Interviewer: The target is a bacterial HTH LytTR-type domain-containing protein: MSIVYAQKDVRVSRIVDFVESVEQRIKCENGSTDIMVNASDIFYCESVKKTTFVHVAGNTYRTDHRLYDLAEKLQDCGFVRVSKSCILNINVLESVKPLFNSRMEAILTTGDKVYINRTYLKNVKQALKGYGA

The starting design is a 94-residue minibinder: PSYEEIEERLFKLFKNFTLAVVSDKKARREVMRVTRKLLKEADYKDKESVFKAMKKIVKAVFKAIGLPPSKEMDKFADDVVKKFMRYFERIVNQ

Backbone model:
């Protein structure tokens, strides 16, 4: 896709950003086989004991990417940091539910739940402001 | 993959697209209603049928966010749908 279509228009820019996320691919592992996972299929990524996992509908894959590297690589694809160990694709966010202590429960289009820690709430609120402002 | 799986994956793609681009909740619901109808009616054996369904959905999103119809926007819609058709072809071949 040409990215020169009225890039100064925020509405067009958001469309282009989403379309690019469909084309952005992350190298992951399915057993002993390397696979390429489209960013648009990823709901969230998490780091557990120095291992990075990529969550898609019905599957979880391991990747050699560090979570920090994924956060940078996917920042233009709608991913935001929601904890020290998790980045969330706000494009698959169905709803958010406030919890005690200024935390939020994010409900994804899959029905999965991801928790937004107080420290990172501002990141999610800023990203959602672009949708609801 | 079955046609039900393909339909559901395309529904999720357009749900994600709508959530990323459309901020008004009422507009989101209307776009998703139209999306479900068009994807249910599409013939997944016929690439042109899928393309036409996708284009109608993309144009519904453009309308929901106030992008005026024009030859330029029609071409942009085609370009967006071409990218989504690449996604369609990948999931069909899995």
């Amino acid at each position: 896709m040409s990215i020169v279509y009225a890039q100064k228009d925020v509405r067009v820019s958001r469309i282009v950003d989403f379309v690019e996320s469909v084309e952005q691919r992350i190298k992951c592992e399915n057993g002993s086989t390397d696979i390429m996972v489209n960013a648009s299929d990823i709901f969230y990524c998490e780091s557990v004991k120095k291992t990075t996992f990529v969550h898609v509908a019905g599957n979880t894959y391991r990747t050699d990417h560090r979570l920090y590297d994924l956060a940078e690589k996917l920042q233009d694809c709608g991913f935001v940091r929601v904890s020290k160990s998790c980045i969330l694709n706000i494009n698959v966010l169905e709803s958010v539910k406030p919890l005690f202590n200024s935390r939020m429960e994010a409900i994804l289009t899959t029905g999965d739940k991801v928790y937004i820690n107080r420290t990172y709430l501002k990141n999610v609120k800023q990203a959602l402001k672009g949708y609801g402002a | 993959p079955s046609y039900e799986e393909i339909e559901e994956r395309l529904f999720k793609l357009f749900k994600n697209f709508t959530l990323a681009v459309v901020s008004d909740k009422k507009a989101r619901r209307e776009v998703m209603r139209v999306t479900r109808k068009l994807l249910k009616e599409a013939d997944y054996k016929d690439k042109e049928s899928v393309f036409k369904a996708m284009k109608k959905i993309v144009k519904a999103v453009f309308k929901a966010i106030g992008l005026p119809p024009s030859k330029e926007m029609d071409k942009f819609a085609d370009d967006v749908v071409k990218k989504f058709m690449r996604y369609f072809e990948r999931i069909v071949n899995q």

Where do they meet?

Designer: Mainly along a target helix that exposes Val12, Ile15, Val16, Phe18, Val19 and Val22. The binder's first and fourth helices cover this hydrophobic strip, with help from the third. At its ends, target Arg11 hydrogen-bonds to the binder's backbone and target Glu23 pairs with binder Arg86. All structures and binding effects here are computed, and would take experiments to confirm.

Interviewer: Does the p.Phe17Lys variant gain or lose affinity compared with the starting design?

Designer: It is predicted to lose a great deal. Binder Phe17 rests against target Ile15 and Phe18, and with lysine no reliable bound arrangement emerges. Burying a charge on that greasy surface is probably too costly. The starting design remains the incumbent, our best so far.

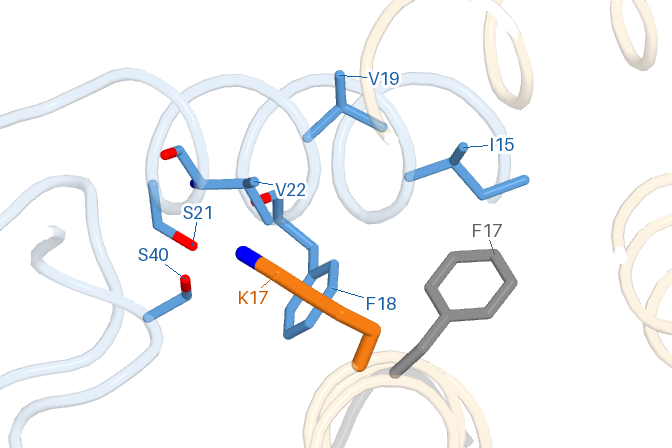
The p.Phe17Lys variant is laid onto the earlier pose near target Ile15 and Phe18, with the old side chain gray, the new one orange and target residues blue. Only one of the repeated predictions is pictured each time, with dashes for its possible hydrogen bonds; only those that persist from model to model count as bonds in the text.

Interviewer: Does p.Leu13Phe with p.Phe62Trp weaken binding?

Designer: No, predicted binding looks unaffected. Binder position 13 keeps target Phe18 and adds Val22, while position 62 stays on target Ile15. However, binder Phe17 loses target Ile15 and binder Tyr87 loses target Val22. The larger rings seem merely to trade contacts, and neither is kept.

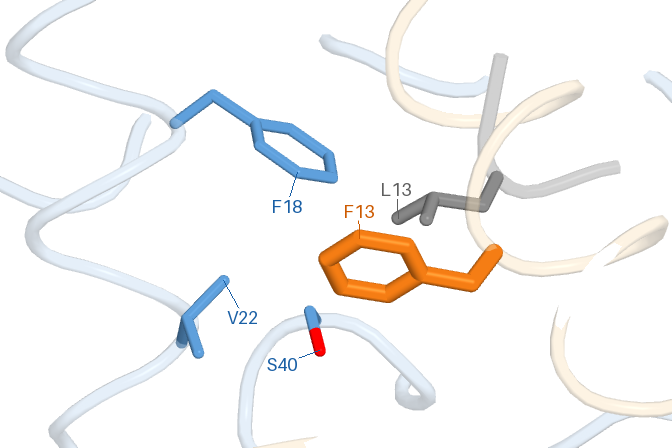
Mutation p.Leu13Phe is shown with target Phe18, Val22 and Ser40.

Interviewer: Would p.Lys15Val hurt the binder's grip?

Designer: No, binding is expected to hold steady. Lys15, on the binder's first helix, only grazes target Thr109, and valine makes no lasting contact, so little seems to be at stake. The incumbent stays.

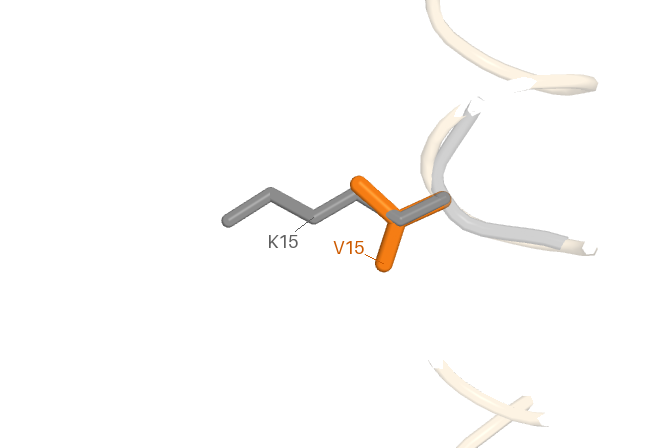
Mutation p.Lys15Val is shown with the old binder laid onto the new pose and no target residue close enough to draw.

Interviewer: Explain whether p.Lys83Glu gains or loses affinity.

Designer: Neither; computed affinity is conserved. Lys83, on the binder's fourth helix, touches target Met1, Val19 and Glu23. Glutamate keeps Val19 but puts a like charge near Glu23, and binder Arg86 loses its salt bridge. These contacts don't explain the lack of a penalty. Lysine stays.

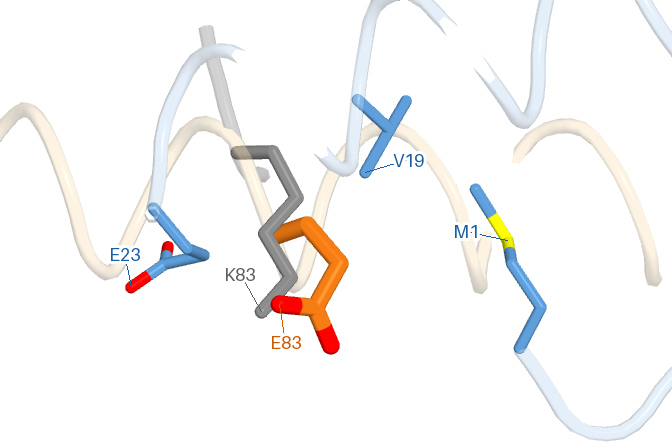
Mutation p.Lys83Glu is shown with target Met1, Val19 and Glu23.

Interviewer: Does p.Val21Thr with p.Tyr87His weaken binding?

Designer: No, the pair strengthens predicted binding. On the binder's first helix, Val21 touches target Arg14 and Ile15, while the similarly sized threonine keeps only Ile15. Binder His87 lies against target Val22, as tyrosine does. Elsewhere, binder Lys12 gains a salt bridge to target Asp41, and binder Asp79 loses a hydrogen bond to target Tyr5. The new bridge may help, but neither mutation can be credited alone. Both carry forward.

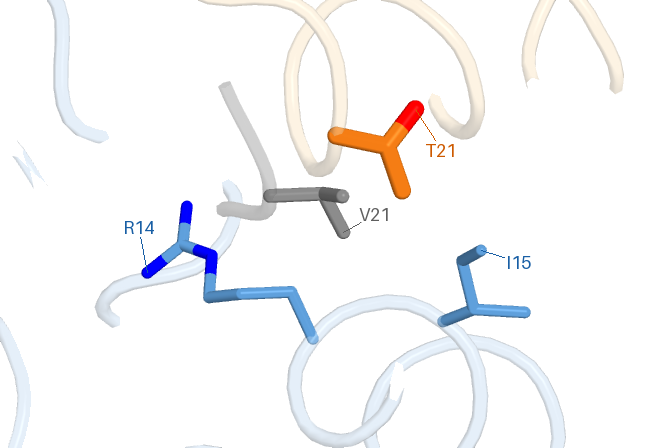
Mutation p.Val21Thr is shown with target Arg14 and Ile15.

Interviewer: Would p.Asn16Lys loosen this incumbent's grip?

Designer: No, it is predicted to improve it. Binder Lys16 preserves asparagine's contact with target Phe18 and takes over the bridge to target Asp41 from binder Lys12. Lysine probably suits this spot because its hydrocarbon stem can lie against the ring while its charged tip reaches the acid. It joins the incumbent.

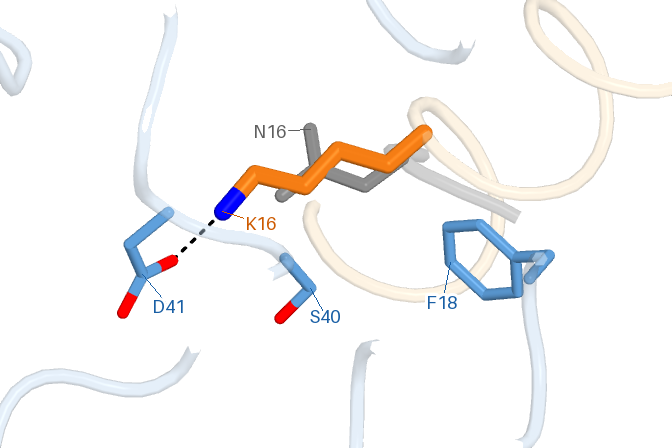
Mutation p.Asn16Lys is shown with target Phe18, Ser40 and Asp41.

Interviewer: Does combining p.Asp79His and p.Phe84Arg gain or lose affinity?

Designer: Predicted affinity falls sharply. Binder Asp79 only brushes target Met1, whereas binder Phe84 sits against target Phe18 and Val19. The variant has no dependable docked structure. A charge on the hydrophobic strip is the likelier cause, though the mutations aren't separated. Both are dropped.

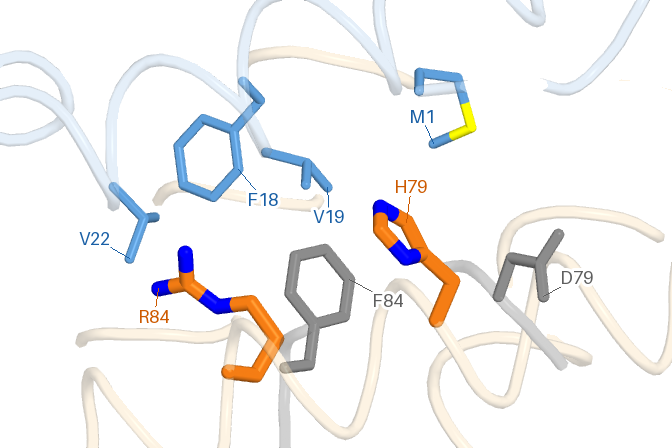
Mutations p.Phe84Arg and p.Asp79His are shown with target Met1, Phe18, Val19 and Val22.

Interviewer: Does p.Lys83Glu weaken binding when made on the current incumbent?

Designer: Yes, this time the predicted loss is large. Binder Lys83 touches target Val19 and Glu23; glutamate touches target Met1 and Val19, and binder Arg86 again loses its bridge. An acid plausibly suits this acidic edge poorly, but the contacts don't explain why the earlier design tolerates it. Lysine stays.

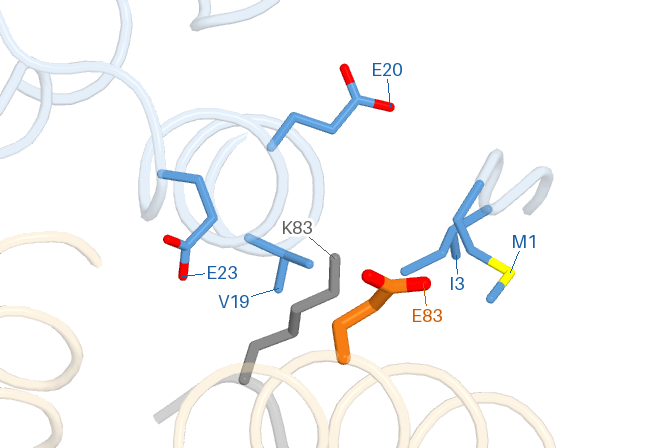
Mutation p.Lys83Glu is shown with target Met1, Val19, Glu20 and Glu23.

Interviewer: Would p.Arg86Tyr hurt the binder's hold?

Designer: Yes, modelled binding weakens greatly. Binder Arg86 pairs with target Glu23, while tyrosine finds no stable partner. Losing the charge pair probably matters in this incumbent, although the first p.Lys83Glu variant loses it without evident cost. Arginine is retained.

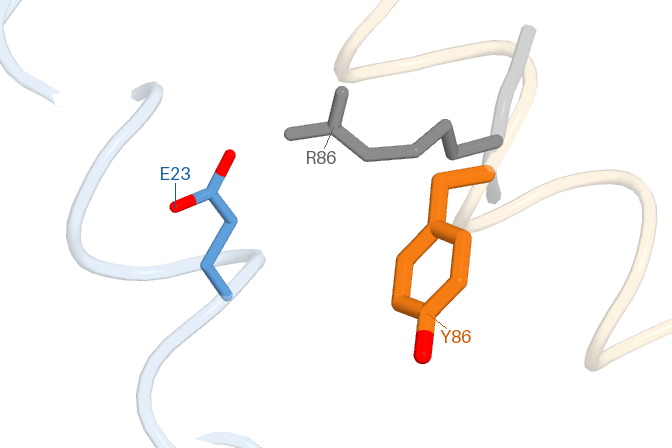
Mutation p.Arg86Tyr is shown with target Glu23.

Interviewer: Explain whether p.Leu19Lys with p.His87Tyr gains or loses affinity.

Designer: It loses heavily in the prediction. Binder Leu19 leans on target Thr109, a contact lysine gives up, while the restored Tyr87 still meets target Val22. Binder Ala20 also loses target Phe18, and binder Arg28 loses a salt bridge to target Glu94. The first helix may sit less snugly, but the blame can't be divided. Neither mutation is kept.

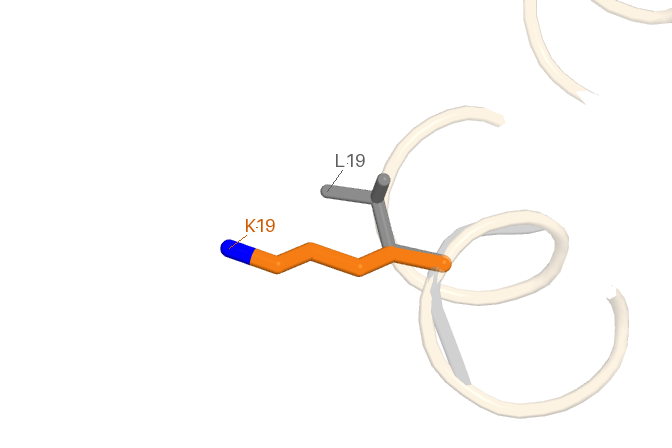
Mutation p.Leu19Lys is shown with the old binder laid onto the new pose and no target residue near enough to draw.

Interviewer: Does p.Ala20Ser weaken binding?

Designer: Yes, predicted binding is far weaker. Binder Ala20 fits against target Phe18 and Asn91. Serine loses Phe18 but hydrogen-bonds with target Arg14 and Asn91. Binder Lys16 gains a hydrogen bond to the backbone of target Ser40, while binder Arg28 loses its bridge. The new bonds may not repay the lost packing and the cost of stripping water from a hydroxyl. Alanine stays.

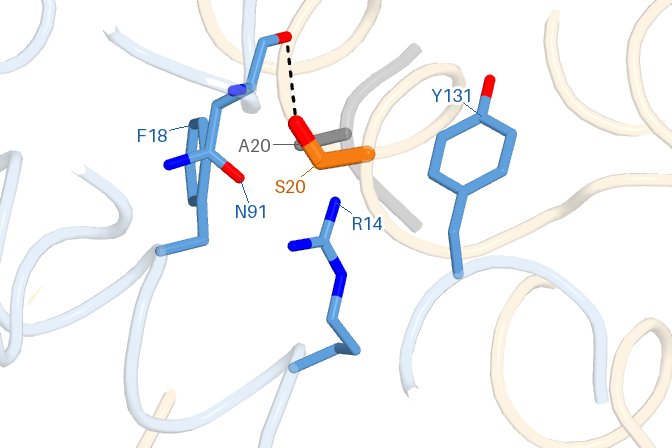
Mutation p.Ala20Ser is shown with target Arg14, Phe18, Asn91 and Tyr131.

Interviewer: Would p.Thr21Trp with p.Met73Val hurt the grip?

Designer: Yes, it is expected to weaken severely. Binder Thr21 nestles against target Ile15, and binder Met73 only skims target Tyr5. The variant yields no trustworthy complex. Tryptophan may be too bulky, though valine could also unsettle the fourth helix. The incumbent stands.

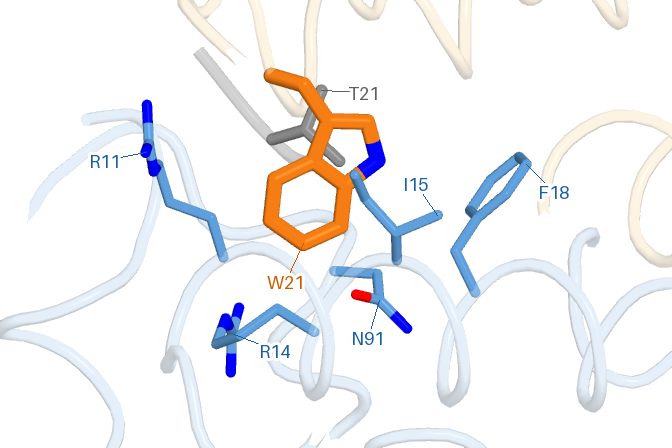
Mutation p.Thr21Trp is shown with target Arg14, Ile15, Phe18 and Asn91.

Interviewer: Does p.Phe76Leu with p.Arg90Lys gain or lose affinity?

Designer: Neither; predicted affinity is about the same. On the binder's fourth helix, Phe76 covers target Val12, Ile15 and Val16, while leucine reaches only Val12. Binder Arg90 hardly meets target Val22 and Glu23, and lysine sits near the like charge of target Arg25. The contacts don't explain this tolerance, though leucine remains hydrophobic. Neither is adopted.

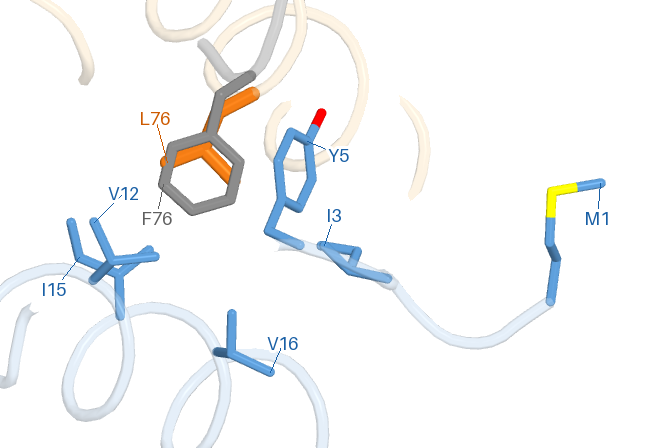
Mutation p.Phe76Leu is shown with target Val12, Ile15 and Val16.

Interviewer: Does p.Lys83Phe with p.Phe84Met weaken binding?

Designer: Yes, computed binding drops steeply. Binder position 83 keeps target Val19 and Glu23 and adds Ile3, but gives up its positive charge. Binder position 84 keeps target Phe18 and loses Val19. Either the missing charge or the missing ring at 84 could be responsible, and both mutations are discarded.

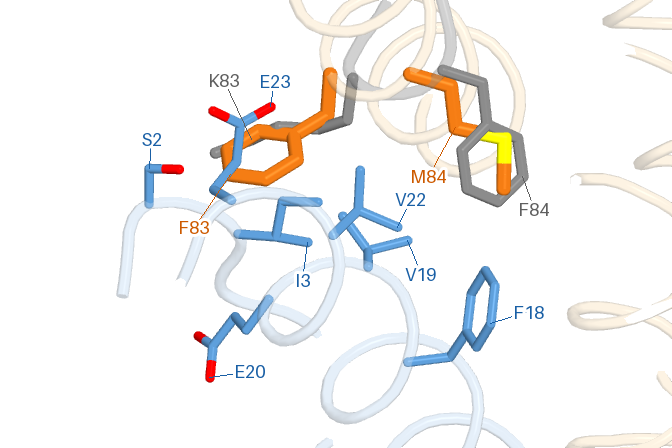
Mutations p.Lys83Phe and p.Phe84Met are shown with target Ile3, Phe18, Val19 and Glu23.

Interviewer: Would p.Phe17Pro with p.Met73Gln hurt the binder's hold?

Designer: Yes, a large loss is predicted. Binder Phe17 covers target Ile15 and Phe18, while binder Met73 scarcely reaches target Tyr5. The variant can't be placed with confidence. Proline removes the ring and may disrupt the first helix, making it the main suspect, though it isn't tested alone. Neither carries forward.

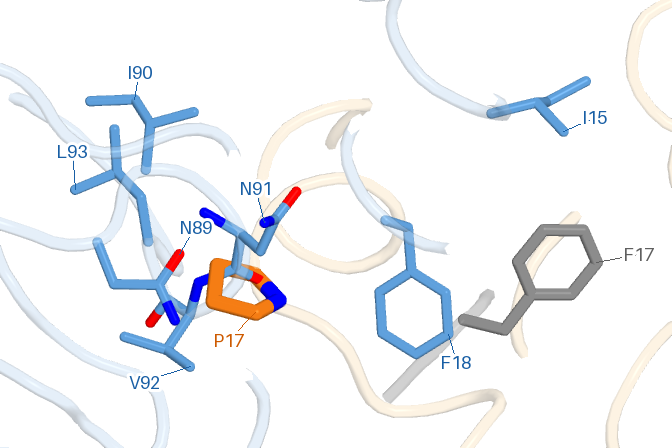
The variant carrying p.Phe17Pro is laid onto the earlier pose near target Ile15, Phe18 and Asn91.

Interviewer: Explain whether p.Ser23Pro gains or loses affinity.

Designer: It gains predicted affinity. Ser23, in the loop after the binder's first helix, touches target Tyr131 and hydrogen-bonds to the backbone of target Gly132. Proline gives up that bond but stays against Tyr131, with which binder Thr21 gains a backbone hydrogen bond. Proline's rigidity may hold the loop in a useful shape. This variant becomes the incumbent.

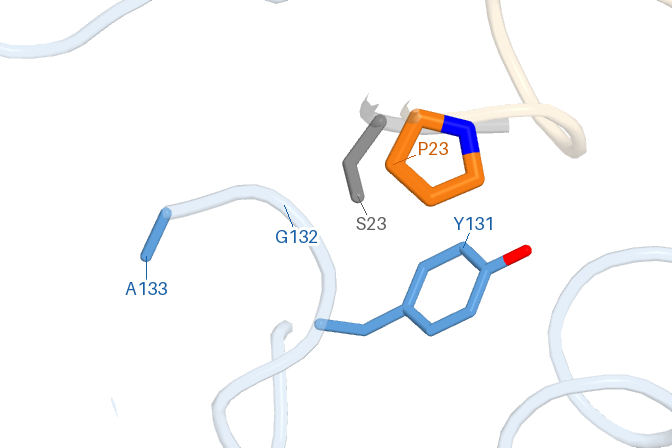
Mutation p.Ser23Pro is shown with target Tyr131, Gly132 and Ala133.

Interviewer: Which design comes out best overall?

Designer: The one carrying p.Asn16Lys, p.Val21Thr, p.Ser23Pro and p.Tyr87His, which has a confidently modelled interface and is predicted to bind far better than the start: PSYEEIEERLFKLFKKFTLATVPDKKARREVMRVTRKLLKEADYKDKESVFKAMKKIVKAVFKAIGLPPSKEMDKFADDVVKKFMRHFERIVNQ

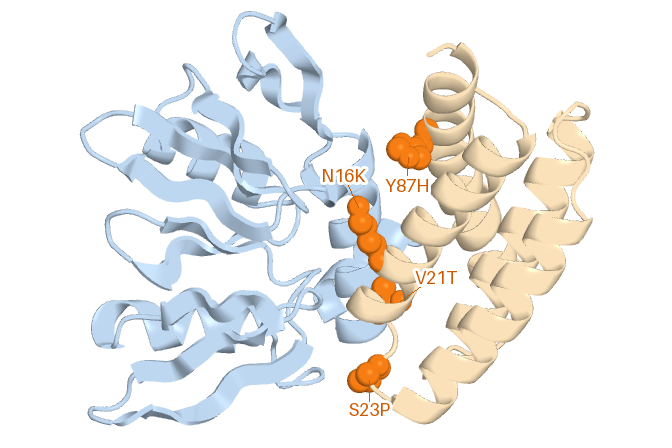
The whole final complex shows the target in pale blue and the binder in pale orange, with side chains that differ from the start as orange spheres.

Interviewer: What does this target want from a binder?

Designer: The predictions favor hydrophobic cover over target Ile15, Phe18 and Val19, centred on binder Phe17 and Phe84 and supported by Leu13, Phe62, Phe76 and Val80. Binder positions 13, 62 and 76 accept other hydrophobic residues in the combinations tried. Nearby, the favored binder has Leu19 against target Thr109, a tiny nonpolar Ala20, a compact Thr21 and a loop proline at 23 against target Tyr131. Binder His87 covers target Val22, though its benefit is seen only alongside Thr21.

Around that core, the predictions favor positive charges facing the target's acids: binder Lys16 with target Asp41, binder Lys83 with target Glu20, and binder Arg86 with target Glu23.

They disfavor lysine at binder position 17, serine at 20, tyrosine at 86 and, depending on the surrounding sequence, glutamate at 83. With less certainty, paired mutations also warn against charge at 19 or 84, bulk at 21 and proline within the first helix.